Scientist: The surface our binder covers is a patch of loops and short helical stretches on a DUF1540 domain-containing protein from Clostridium.

The target sequence is: MTTLRCTVSDCAHNKQSHCCNQTIGVGGGVNASAADETMCKDFIANAGSLTSSNEVPNPNLLITCNASSCVHNANRSCTANSVDISSNVTACTSCDTECSTFAEK

The starting design, an 86-residue minibinder, is: SRRLRRAARTVIAQARAARREKRSPEEKEFLDLLAEAAQFLMDNPNDAAETLSRRRELGYMADEIGKDDLHVILKRFKRAIREHFQ

This is the structural model for those sequences.
Amino acid sequence: MTTLRCTVSDCAHNKQSHCCNQTIGVGGGVNASAADETMCKDFIANAGSLTSSNEVPNPNLLITCNASSCVHNANRSCTANSVDISSNVTACTSCDTECSTFAEK
Amino acid sequence: SRRLRRAARTVIAQARAARREKRSPEEKEFLDLLAEAAQFLMDNPNDAAETLSRRRELGYMADEIGKDDLHVILKRFKRAIREHFQ
């Protein structure tokens, strides 16, 4: 379990800077070399969020990760104690998000 | 600029290399449009609005396809855009 803070407030799963999902996947493939080459694969744009409004923020998630170049990656799982997911812009797609905790080996 | 052209040509080369692999029609269309968008940026380096519009459309396509290697090429195109328009 990893503590997740997510500042992507445009995501339908975001509540109070946490994610309501039980798990997320971080993408970036084996050759990602910087945080801006990663993304949250579970981003859903909050276009008037019609998913469950009774979802509870979950501060501790299972995080899978394909960015094997990250020091925190072990067998496609994240071993960091905490992870930050962020965006520099209004996020419309997964491509607008990134794992700011990414650190190249 | 030389930096812009080098970055855009790298994106085009990566998109074309990925296109030569076994790909679905949707993946081929994405890679063609990505190469076209990078070429557009080189040919029209001051047209931020159209460049960003093409980038946004590619983002929706990449999410629908859901393949990490295609997302990474798009991320490199986004970096080229960001560095050029800083």

How do the two meet?

Colleague: The structures and all effects on binding are computed predictions, with nothing measured. The binder's fourth helix presents K75, R76, K78, R79 and R82 to a region containing the target's acidic D36, E37 and D96. On the same helix, H71 and L74 rest against target C95, V72 meets target G28, and D68 reaches target K41 and N66. The third helix adds Y60 and D63 along target C92 to S94. Each candidate is compared with the template, meaning the best design so far.

Scientist: Does D68S improve complementarity with the target?

Colleague: No, predicted binding worsens greatly. Binder D68 forms a salt bridge with target K41 and a hydrogen bond with N66. Serine is shorter and uncharged, so it probably cannot replace those links, and the candidate has no reliable placement on the target.

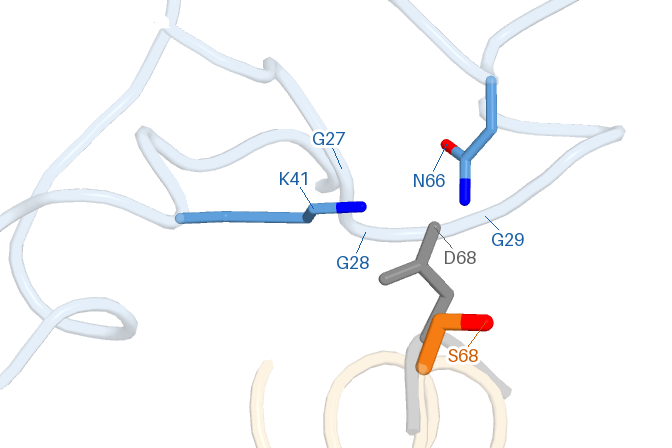
D68S is shown near target G28, K41 and N66, with the old side chain gray, the new one orange and target residues blue. These views use one predicted model apiece and draw its polar contacts as dashes; the discussion ignores those that don't recur across predictions.

Scientist: What does R76K do to binding?

Colleague: Nothing notable; predicted binding holds steady, and the template stays. Binder R76 lies against target E37 and pairs with its charge, whereas lysine makes no lasting contact. That salt bridge therefore seems dispensable here.

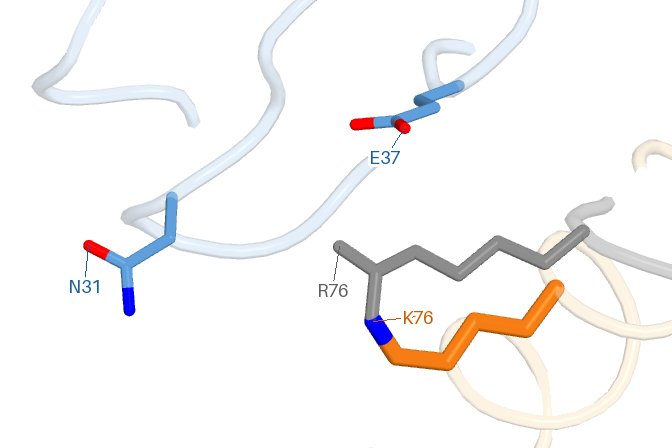
R76K is shown beside target N31 and E37.

Scientist: I'm tempted to drop D63L. Would that mean missing a better binder?

Colleague: No, drop it; computed binding declines sharply. Binder D63 sits against target T93 and S94 and hydrogen-bonds to the S94 backbone. Leucine is similar in size but cannot make that bond, which may be why no convincing complex emerges.

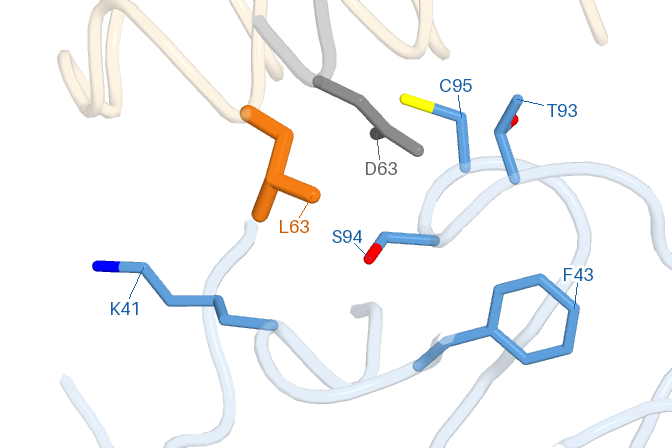
D63L is shown with target K41, F43, T93, S94 and C95.

Scientist: Would swapping the template for D68K+K75R improve our hit?

Colleague: No, it is a large predicted setback, with no dependable binding position. Lysine at binder position 68 puts a positive charge where an acid pairs with target K41. Binder K75 nestles among target D36, E37, M39 and C95, bonding to the backbone of T38, C95 and T97, and arginine may not fit there. Either mutation could be responsible.

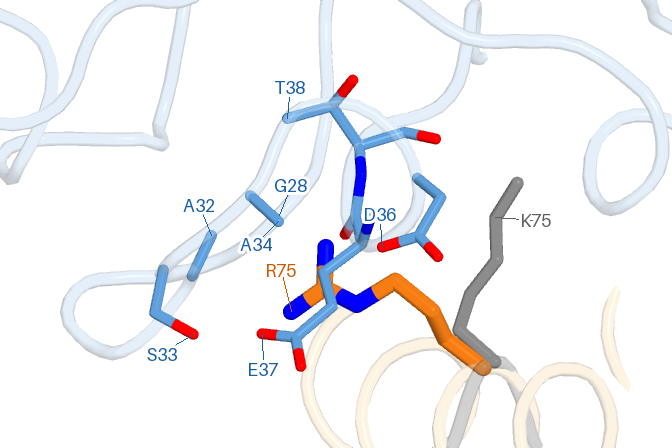
K75R is laid onto the template's pose, near target D36, E37 and T38.

Scientist: Does Y60L+K75E leave binding intact?

Colleague: No, it severely impairs modelled binding, leaving the binder's placement uncertain. Leucine removes the ring that binder Y60 lays against target C92 and T93. Glutamate at binder position 75 cannot donate lysine's hydrogen bonds and brings negative charge toward target D36 and E37. Repulsion is plausible, though this pair does not separate the two effects.

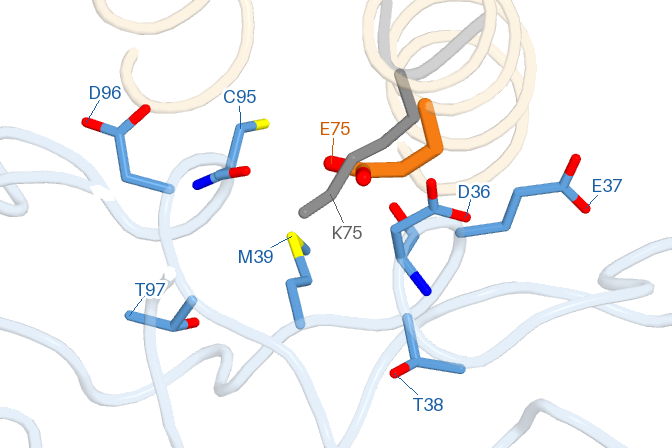
K75E is shown among target D36, E37, T38, C95 and T97.

Scientist: Would R79K likely compromise the binder's hold?

Colleague: Yes, the predicted hold weakens. Binder R79 forms salt bridges with target D36 and E37 and leans on E37. Lysine keeps both bridges but leans on D36, while binder D68 gains packing against target K41. These contacts do not clearly explain the loss, though arginine's broader charged group may span the two acids better.

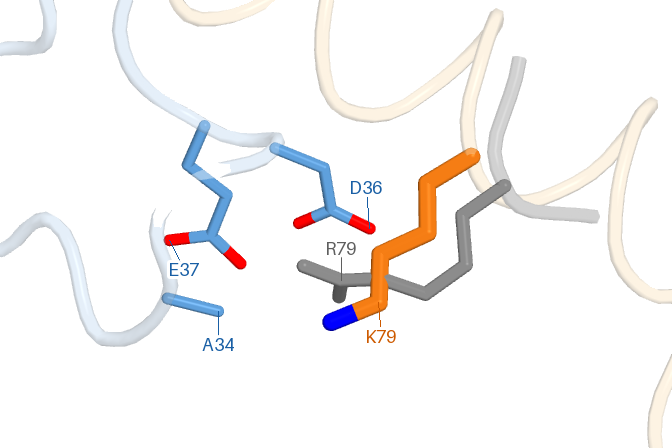
R79K is shown next to target A34, D36 and E37.

Scientist: Does L41M+E57A improve the fit at the interface?

Colleague: Yes, predicted binding improves, and this candidate becomes the template. Neither binder position, 41 in the second helix or 57 in the third, steadily touches the target before or after. Elsewhere, binder D68 gains contact with target G27 and a hydrogen bond to the G28 backbone, binder V72 reaches target N31, and binder Y60 loses target C92. The effect looks indirect, perhaps a shift in how the helices sit, and neither mutation can take sole credit.

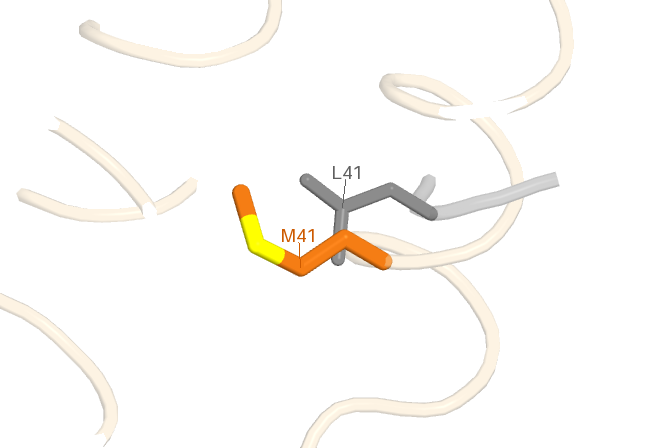
L41M is shown with no target residue close enough to draw.

Scientist: What does K75R do on its own?

Colleague: It drastically weakens predicted binding. In the template, binder K75 bonds to the backbone of target T38, C95 and T97; with arginine, no trustworthy arrangement appears. Positive charge is evidently not enough. Lysine's compact tip can donate hydrogen bonds in several directions, which probably suits this pocket better than arginine's wide, flat group.

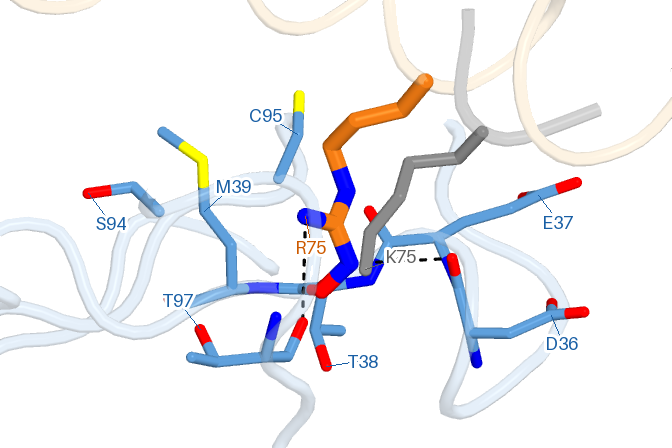
K75R is shown among target D36, E37, T38, C95 and T97.

Scientist: If I leave out Y60L+D63N, do I miss a better binder?

Colleague: No, computed binding falls steeply. Binder Y60 rests on target T93, which leucine only grazes. Asparagine at binder position 63 merely brushes target T93 and S94, without aspartate's backbone hydrogen bond. The template's salt bridge from binder R55 to target D96 also disappears, suggesting that the pair loosens the third helix's grip.

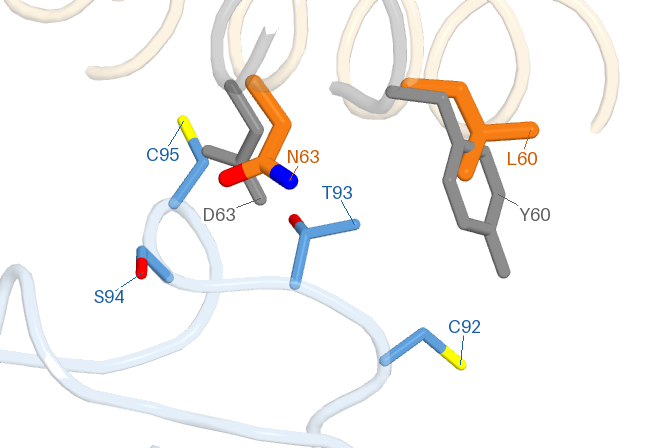
Y60L+D63N is shown along target C92, T93, S94 and C95.

Scientist: Would replacing the template with the K78L candidate improve our hit?

Colleague: Yes, it is a predicted improvement, and K78L is carried forward. Binder K78 bonds to the backbone of target C95 and pairs with D96. Leucine gives up both links and packs against C95, while binder D68 loses its bond to target G28. A nonpolar side chain may suit this spot because it covers the cysteine without the cost of stripping water from a charge.

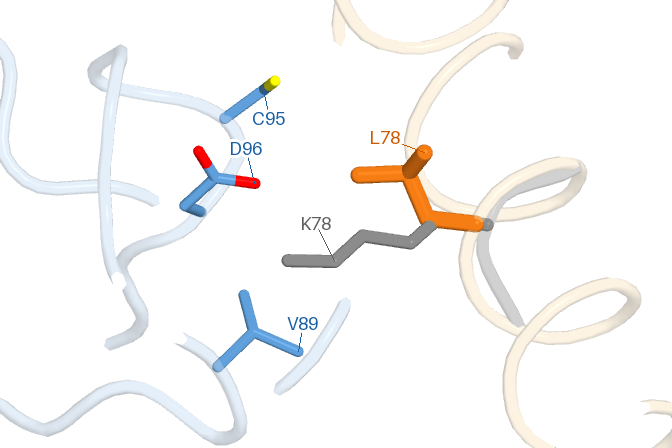
K78L is shown beside target V89, C95 and D96.

Scientist: Does R55L+A57S leave binding intact?

Colleague: No, predicted binding suffers badly. Leucine removes the salt bridge between binder R55, in the third helix, and target D96, and finds no stable contact of its own. Binder position 57 stays out of the interface either way. Binder L74 and L78 also lose target C95, so the bridge may brace that packing, although serine could contribute to the loss.

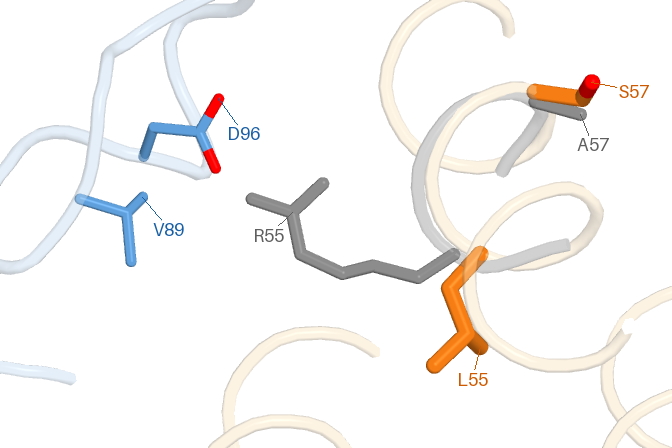
R55L+A57S is shown with target V89 and D96.

Scientist: Would Y60W+K75R likely compromise the hold on the target?

Colleague: Yes, the expected hold is far weaker, and the binder finds no clear seat. Tryptophan enlarges the binder ring that meets target T93, while arginine replaces the lysine bonded to the target backbone. Since K75R is very damaging alone, this says little about tryptophan.

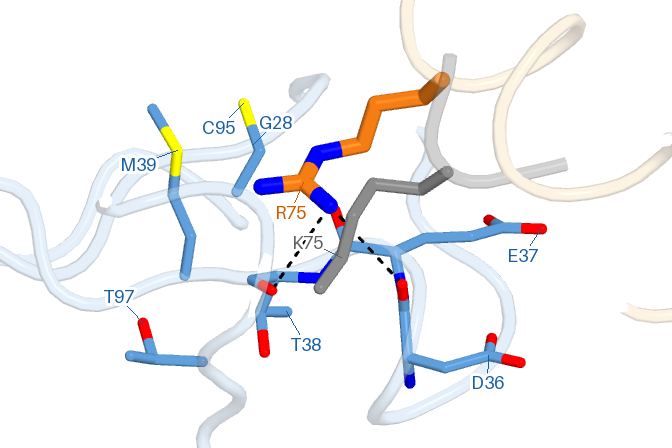
K75R is shown near target D36, E37, T38, M39, C95 and T97.

Scientist: Does K75P+L78I make the surfaces more complementary?

Colleague: No, modelled binding is much worse, with no credible docked arrangement. Proline removes binder K75's hydrogen bonds to the target and may distort the fourth helix. Isoleucine branches closer to the backbone than binder L78 and may meet target C95 differently, but its own effect cannot be read here.

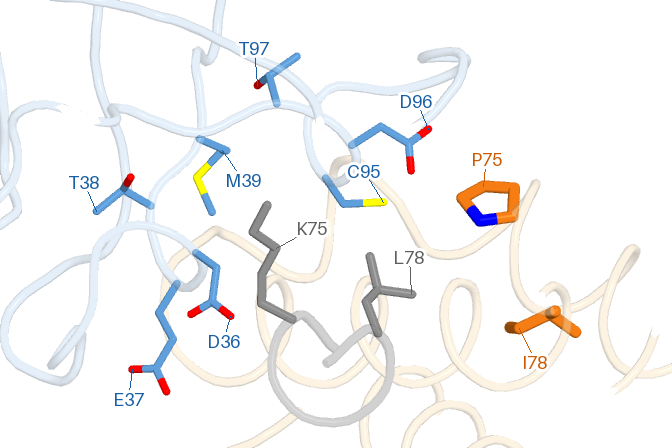
K75P+L78I is laid onto the template's pose, near target D36, E37, C95 and D96.

Scientist: What does D63E+L74A do to binding?

Colleague: It greatly weakens predicted binding. Glutamate at binder position 63 keeps the bond to the target S94 backbone, but its packing moves from S94 to T93. Alanine hardly reaches target C95, which binder L74 covers. Binder L78 also loses that cysteine, and binder R82 loses its salt bridge to target D36. The longer acid may displace the binder, the smaller alanine may leave a gap, or both.

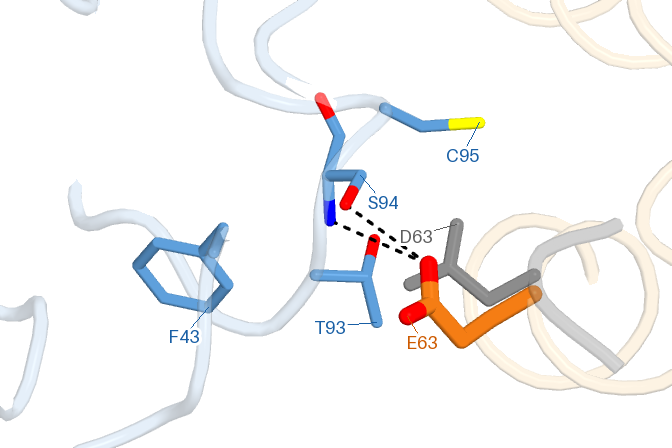
D63E is shown with target F43, T93, S94 and C95.

Scientist: Would dropping R56F+L78F from the panel mean missing a better binder?

Colleague: No, computed binding declines heavily, and the complex is poorly defined. Binder R56, in the third helix, only skims target C92, while binder L78 sits against target C95. A phenyl ring may be too bulky at position 78, but the mutation at 56 could also be at fault.

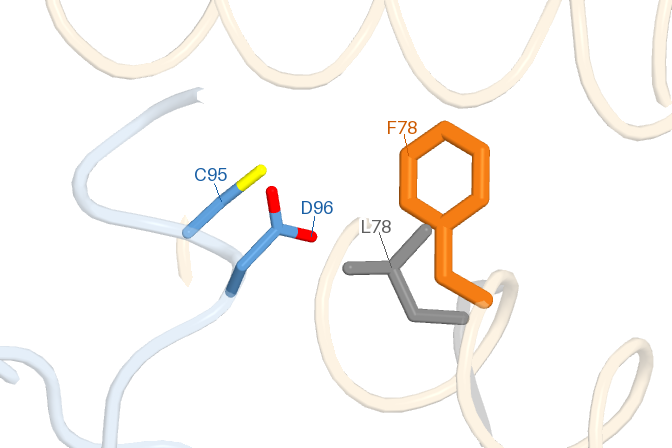
L78F is laid onto the template's pose, beside target C95 and D96.

Scientist: Would swapping the template for A57E+H71M improve our hit?

Colleague: Yes, predicted binding improves, making this the template. Binder H71 touches target M39, whereas methionine reaches M39, K41 and C95, and binder D68 regains its bond to the target G28 backbone. Binder position 57 returns to glutamate, still without steady contact. Flexible, nonpolar methionine plausibly fills the space better than histidine, though no candidate isolates it.

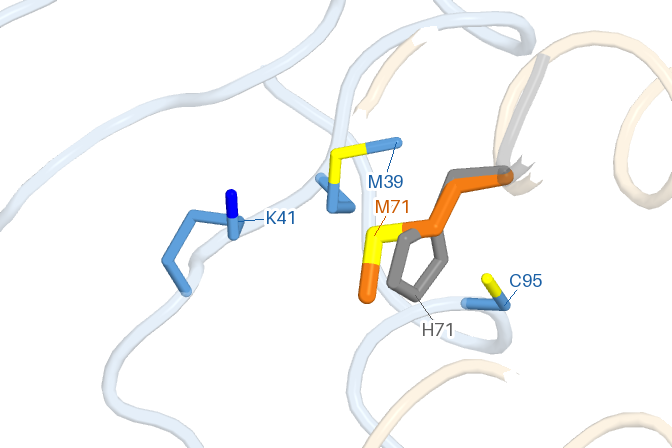
H71M is shown against target M39, K41 and C95.

Scientist: Which design is best overall?

Colleague: That one, which differs from the start by L41M+H71M+K78L. It is predicted to bind far better than the starting design, with a confidently modelled interface.

Its sequence is: SRRLRRAARTVIAQARAARREKRSPEEKEFLDLLAEAAQFMMDNPNDAAETLSRRRELGYMADEIGKDDLMVILKRFLRAIREHFQ

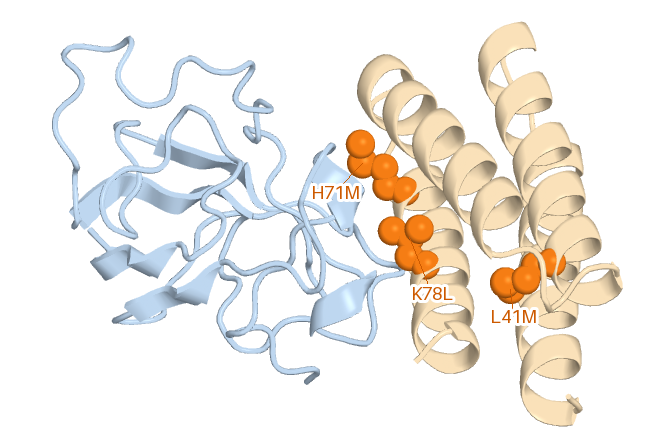
The whole final complex is shown with the target pale blue, the binder pale orange and the side chains that differ from the start as orange spheres.

Scientist: So what does this target want from a binder?

Colleague: The predictions favor precise polar anchors around a nonpolar patch. On the binder, that means lysine at 75 for the backbone of target T38, C95 and T97, aspartate at 68 for target K41 and N66, and aspartate at 63 for the target S94 backbone. Arginine is preferred to lysine at binder position 79, facing target D36 and E37, while 76 accepts either.

Around target C95, they favor leucine at binder position 78. The best design also has L74 and M71 there, Y60 against target T93, R55 paired with target D96, and M41 away from the interface, though the evidence for these comes only from paired mutations.

They argue against replacing binder K75, even with arginine, and against removing the acids at 63 and 68. More tentatively, avoid shrinking 74, putting an aromatic ring at 78 or losing the charge at 55.